A minibinder for a Paenibacillus beta-hydroxyacyl-ACP dehydratase

The starting design is a 90-residue minibinder that lays one of its strands alongside a strand of its target, beta-hydroxyacyl-ACP dehydratase from Paenibacillus. All structures and outcomes here come from computation, and none has been tested experimentally.

Target sequence: MPVRSIFTPGHILPGPKPWILVDRVLDTVSVAQISTCKLISASDYFLQGHFQHYSVYPGVLLIEGIRQSLYLWLSRRTPDPHAIELRDMQVRFLTPAVPGDVIRYDITVQGSSEKGSFGRISATGTVDAKVVLTFQAACNLGEIKAENLSG

Starting design: GSVLRLENEDFSITIRIVRDDDGKLQVEIFIKIRSDTVEQIVPDILYNEDGNITKIVVIVFDGDDVYILIFELDDDGEVIEERRKKLKRN

Here is the predicted structure of the unmutated complex.
């Protein structure tokens, strides 16, 4: 069985999300940025099952932390935030994260060039100044246009 | 380093296993979605107790189809086992 039942084919998609993978929103530098963090707890149930005897924070949960951070960013820009869709992803997994680590996500949002409602985002996840992952994707920004992010 | 690819009319996945300037293994996953039937692509990476990458997993939800890609790695980053499954959602 996967570590969490939410990763079964029928339940990975936009049903209720029973977990929070972001603990705090940190200070932001600009309207086009958000920084967040997550303390990886030894008691996190998510860590069981994938590693026979050991706990390393799964890469998929790093990406979900980025998605939740984007939702928080969006919720500050609109009273009616929509679910975050990530498409056309580029992910680099560099360094593992383990219980006791605090992962910091730094995310920059770039608006759509003109076509559709998808813009670009980039993110870096770090622990103690070491890069754990880098991430780029197309993101459904909806009614938030690139010109409203230029500031 | 190895390059692993899965491509069809609905999506493209490219996985590169490379070393950085310090000789450490990194995994890069490039995902392109070509069809609205693709609901989600979920990439994941698993490590052993020494912090070495041991497994790359990609799950694709595409309409009624679920694709599961599993690549197991040795300590040198070479793929020693590859499984590609296609299942139907119930």
């Amino acid at each position: 069985m996967p570590v969490r039942s939410i990763f079964t084919p029928g339940h990975i998609l936009p049903g209720p999300k029973p977990w929070i993978l972001v603990d705090r929103v940190l200070d932001t530098v600009s309207v086009a940025q958000i920084s967040t963090c997550k303390l990886i707890s030894a008691s996190d149930y998510f860590l069981q099952g994938h590693f026979q005897h050991y706990s390393v924070y799964p890469g998929v949960l790093l990406i979900e932390g980025i998605r939740q951070s984007l939702y928080l960013w969006l919720s500050r820009r609109t009273p009616d935030p929509h679910a975050i869709e990530l498409r056309d992803m580029q992910v680099r997994f560099l360094t593992p994260a383990v219980p006791g680590d605090v992962i910091r996500y730094d995310i920059t949002v770039q608006g759509s060039s003109e076509k559709g409602s998808f813009g670009r985002i980039s993110a870096t996840g770090t622990v103690d100044a070491k890069v754990v992952l880098t991430f780029q994707a197309a993101c459904n920004l909806g009614e938030i246009k690139a010109e409203n992010l230029s500031g | 380093g190895s390059v692993l690819r899965l491509e069809n009319e609905d999506f493209s996945i490219t996985i590169r296993i490379v070393r950085d300037d310090d000789g450490k293994l990194q995994v890069e996953i490039f995902i392109k979605i070509r069809s609205d039937t693709v609901e989600q692509i979920v990439p994941d990476i698993l490590y052993n107790e020494d912090g070495n990458i041991t497994k790359i997993v990609v799950i694709v939800f595409d309409g009624d189809d679920v694709y599961i890609l599993i690549f197991e790695l040795d300590d040198d980053g070479e793929v020693i086992e590859e499984r590609r499954k296609k299942l139907k959602r119930n």

In the binder's third strand, V27, I29 and I31 form backbone hydrogen bonds with the target's F93, V91 and M89, while E28 makes a salt bridge with target R92. In the fourth strand, binder P43 rests on target I63, and binder Y47 on target V56 and P96. Each variant is compared with the working design, the best so far. Changes always refer to binder residues.

What do V27→A, Q40→L and E49→K do together? The variant is predicted to bind much more weakly. A27 keeps the backbone bond to target F93, L40 stays off the target, and K49 only grazes target Y54. These contacts do not explain the loss.

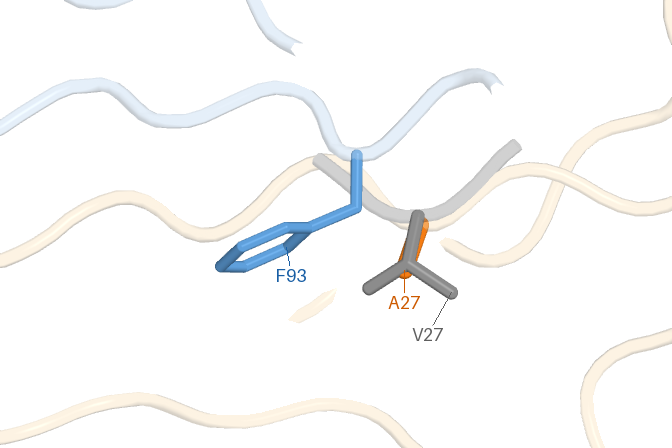
V27→A beside target F93, with the old side chain gray, the new one orange and target residues blue. Here and below, any dashes link polar atoms that lie close in one sampled model; the text counts only contacts that most of the models share.

How does P43→M fare with Y47→F? The pair is computed to be strongly unfavorable. With no reliable placement of the binder, the new contacts are unknown. Methionine is longer than the proline that met target I63, and phenylalanine lacks tyrosine's hydroxyl; either could matter.

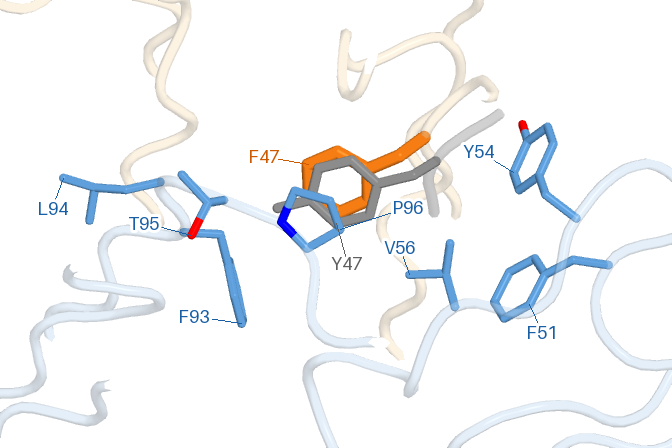
Y47→F among target Y54, V56, F93 and P96.

What about F30→Y, E49→D and R89→P? Predicted binding is weaker. Y30 lies against target Q90 as the phenylalanine did, D49 brushes target S55, and binder position 89 remains outside the interface, so no cause stands out.

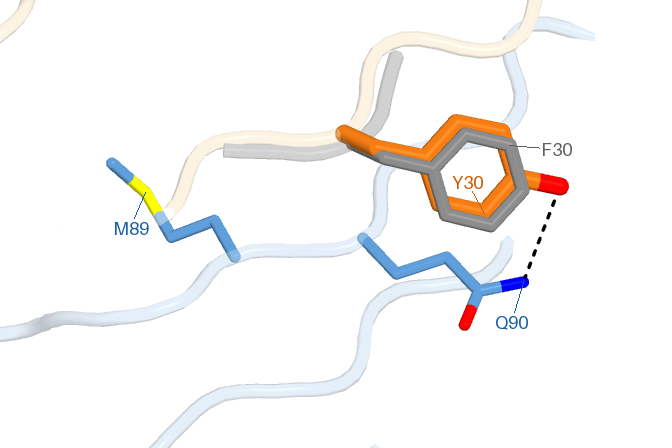
F30→Y next to target M89 and Q90.

What happens with E28→P, I29→K and I33→L? The variant is predicted to bind far more weakly, and its position is uncertain. Proline cannot keep the salt bridge to target R92 and suits strands poorly, while lysine brings charge where isoleucine met target F93. Either may be responsible, and the isoleucine lost beside target R87 could contribute.

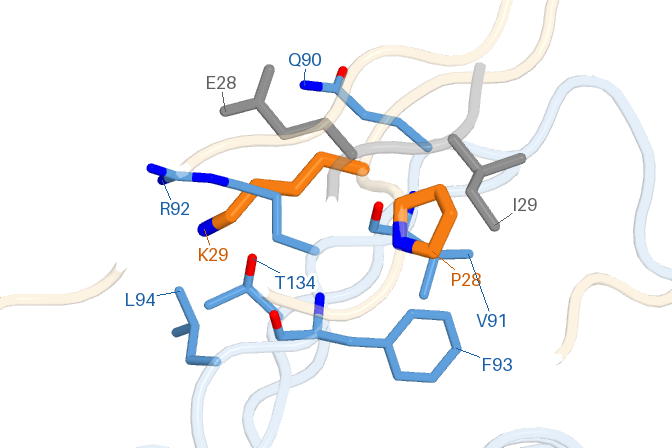
I29→K and E28→P near target V91, R92 and F93, with the variant overlaid on the earlier design's pose.

Where do K24→I, L46→E and R89→L lead? They are computed to be unfavorable. Binder position 24 loses its light touch on target L94 and T95, and E46 gives up leucine's contact with target F51. Losing that nonpolar contact may outweigh a new one between binder Y47 and target T95.

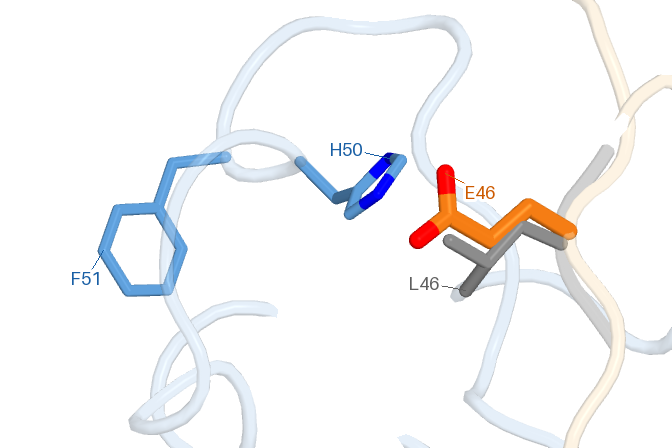
L46→E near target H50 and F51.

What comes of F30→S with E49→R? Predicted binding is about the same. The small serine hardly reaches target Q90, which now hydrogen-bonds with binder E28, while binder I29 loses contact with target F93. R49 only skims target S55. An aromatic ring at binder position 30 seems dispensable.

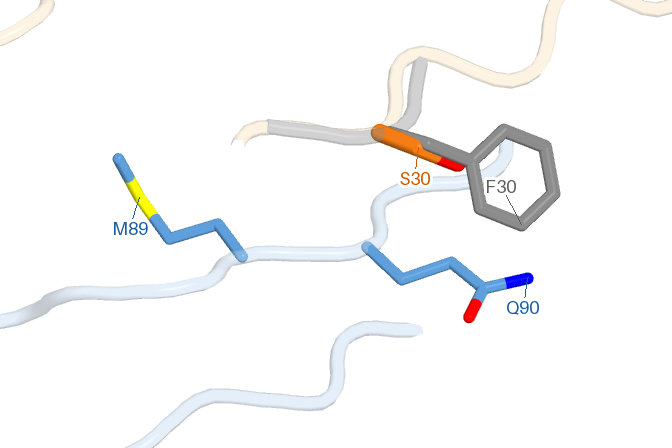
F30→S beside target M89 and Q90.

How do Q40→Y and Y47→L perform? Much weaker binding is predicted, with no dependable pose. Q40 had no lasting target contact, whereas Y47 covered target V56 and P96. Leucine may fit there poorly, but the bulky new Y40 could also be the cause.

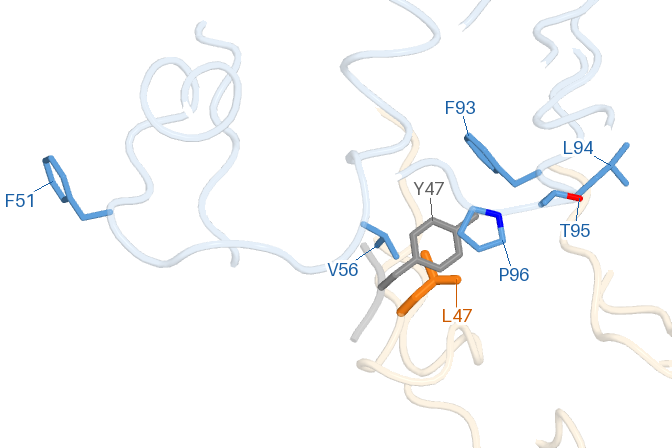
Y47→L among target V56, F93, T95 and P96.

What is the effect of S35→R, V42→L and P43→L? The set is computed to be highly unfavorable, and the binder cannot be placed with confidence. Arginine puts positive charge near target R87, and the leucines enlarge residues that met target V60 and I63. Repulsion or crowding is plausible, though neither is isolated.

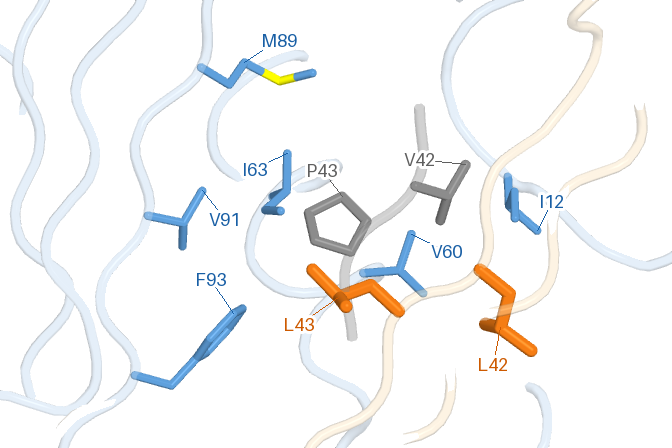
P43→L and V42→L near target V60, I63 and V91.

What does F30→S do alongside I41→V and F61→Y? This variant is predicted to bind more tightly and becomes the working design, with all three changes. S30 again leaves target Q90 to binder E28. V41 settles against target M89, which isoleucine only grazed, and Y61 stays off the target. Since F30→S brought no gain earlier, the closer nonpolar fit of V41 is a reasonable but unproven explanation.

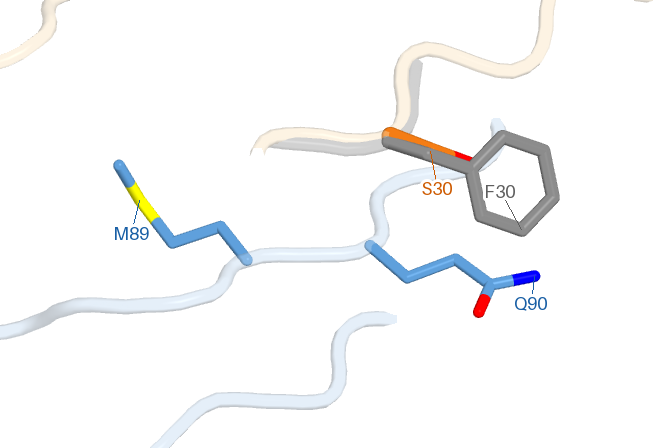
F30→S by target M89 and Q90.

How do E28→D, P43→M and Y47→F work on this background? They are computed to be very unfavorable. D28 forms a salt bridge with target R92, M43 reaches target F7, V60 and I63, and F47 adds target T95. But the binder shifts, and its residues 33, 35 and 38 lose backbone hydrogen bonds to target D88 and R87, which may cost more than the new contacts supply.

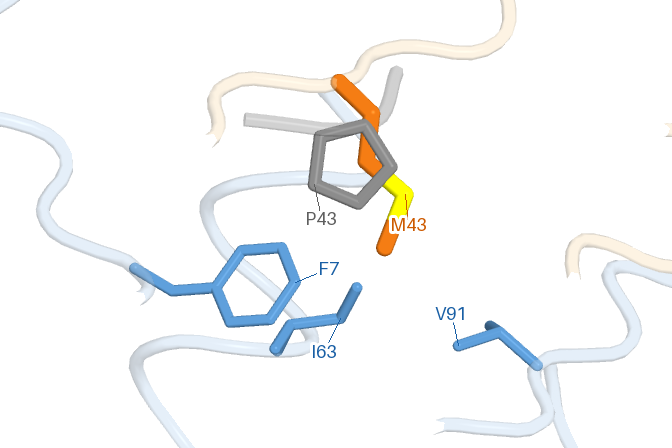
P43→M with target F7, I63 and V91, the old binder overlaid on the new pose.

What if E28→D comes with L46→F? The variant is computed to be roughly neutral. The shorter D28 trades target Q90 for a salt bridge with target R92, and F46 meets target Y54. Meanwhile binder V41 leaves target M89 and binder V38 loses its bond to target R87, so gains and losses may cancel.

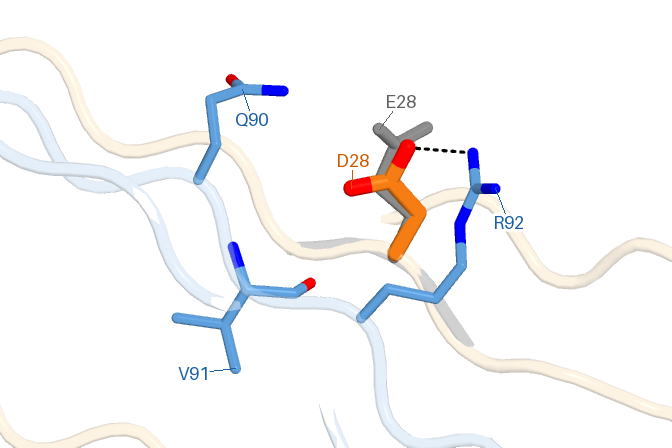
E28→D near target Q90, V91 and R92.

What follows from I29→L, S35→D and Y47→N? Predicted binding is essentially unchanged. L29 keeps its backbone bond to target V91 and leans toward target F93. D35 loses the hydrogen bond to target R87, but binder D36 gains a salt bridge there. N47 touches target V56 without reaching P96, so tyrosine is not indispensable in this combination.

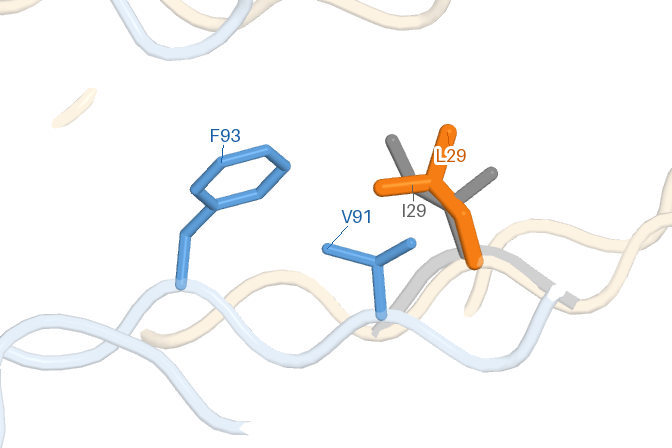
I29→L beside target V91 and F93.

How about V27→L, I31→K and G51→Q? The variant is predicted to bind far more weakly, and no trustworthy pose emerges. Lysine replaces an isoleucine that lay against target M89, and charge probably suits that nonpolar spot badly. The larger residues near target F93 and P96 may also interfere.

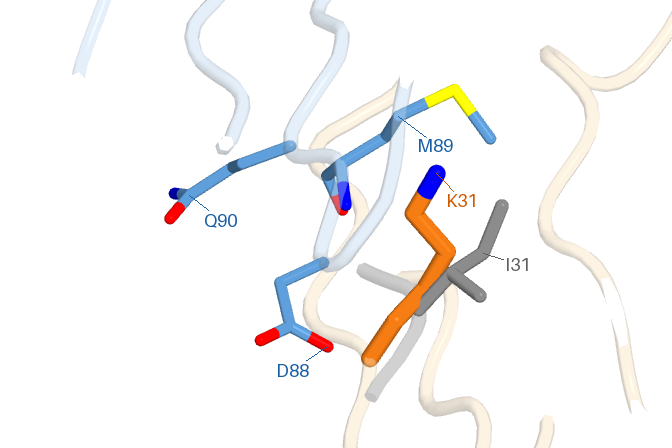
I31→K near target D88, M89 and Q90, with the variant superimposed on the earlier design's pose.

What do P43→M and Y47→F alone do to the present working design? Again the pair is computed to be strongly unfavorable. M43 meets target I63 and bonds to the V60 backbone, and F47 retains target V56 and P96. Yet the binder moves, and its I33 and S35 lose their hold on target R87 and D88, which again may explain the result.

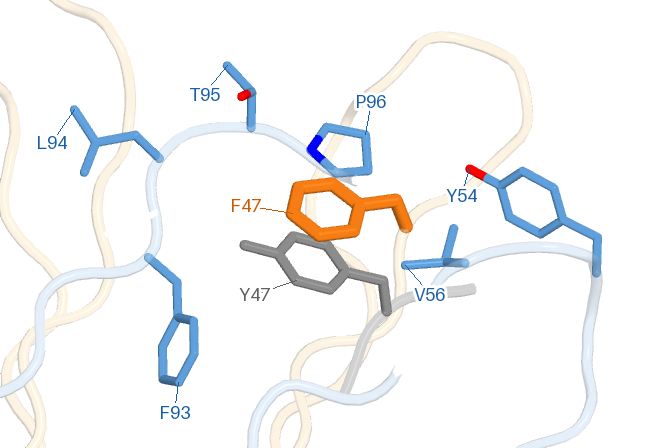
Y47→F with target Y54, V56, F93 and P96.

What results from Q26→M and I33→N? Tighter binding is predicted, and both changes enter the working design. M26 rests against target L94, a nonpolar match where glutamine made only glancing contact. N33 keeps isoleucine's contacts with target R87 and D88 and adds a hydrogen bond to the D88 backbone, as its amide allows. Binder D36 also gains a salt bridge with target R87. Either change could account for the gain.

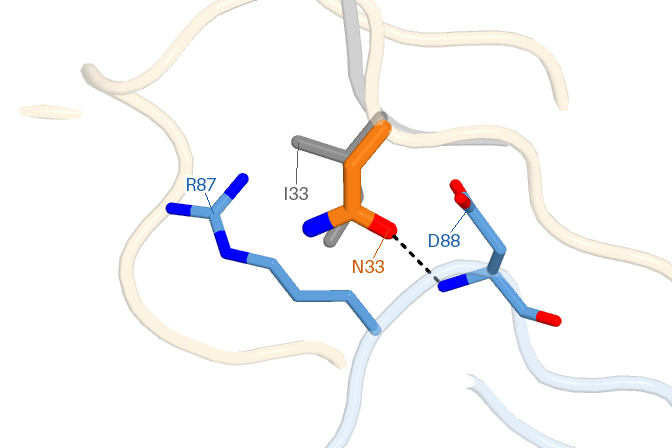
I33→N beside target R87 and D88.

And E28→D, P43→M and I45→A together? The set is computed to be favorable and is carried forward. D28 keeps the salt bridge to target R92, and A45 still touches target F93. M43 now lies on target M89 and V91 rather than I63, although binder D44 loses target V60. The smaller alanine may make room for methionine, but Y47 is also retained here, unlike in the earlier M43 variants, so the reason remains open.

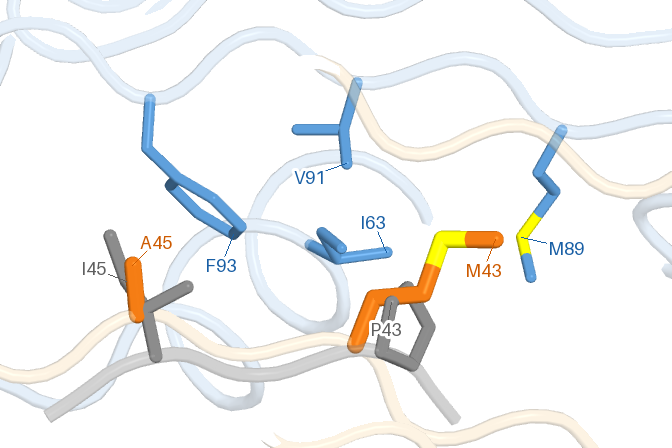
P43→M and I45→A among target I63, M89, V91 and F93.

This is the best design overall, predicted with a confident interface to bind much more tightly than the start. It carries Q26→M, E28→D, F30→S, I33→N, I41→V, P43→M, I45→A and F61→Y.

Final design: GSVLRLENEDFSITIRIVRDDDGKLMVDISIKNRSDTVEQVVMDALYNEDGNITKIVVIVYDGDDVYILIFELDDDGEVIEERRKKLKRN

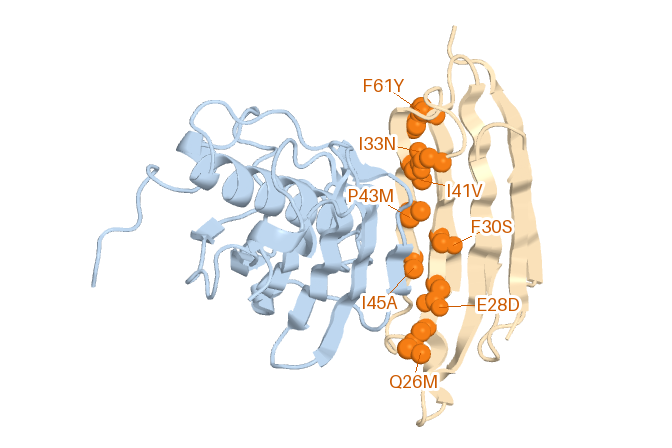
The final complex, with the target pale blue, the binder pale orange and side chains that differ from the start as orange spheres.

The predictions favor a binder whose residues 27, 29 and 31 pair through their backbone with target F93, V91 and M89. Nonpolar side chains at binder positions 29, 31, 41, 43 and 45 cover that same patch, and methionine at 26 meets target L94. The target's charged residues suit polar partners: an acid at binder 28 for R92, an acid at 36 for R87, and asparagine at 33 for the D88 backbone. Serine suffices at binder 30, and tyrosine at 47 fits target V56 and P96.

The predictions disfavor M43 combined with F47, and shifts that pull the binder off target R87 and D88. Lysine at binder 29 or 31, proline at 28 and arginine at 35 also look best avoided, though each was tried only alongside other changes.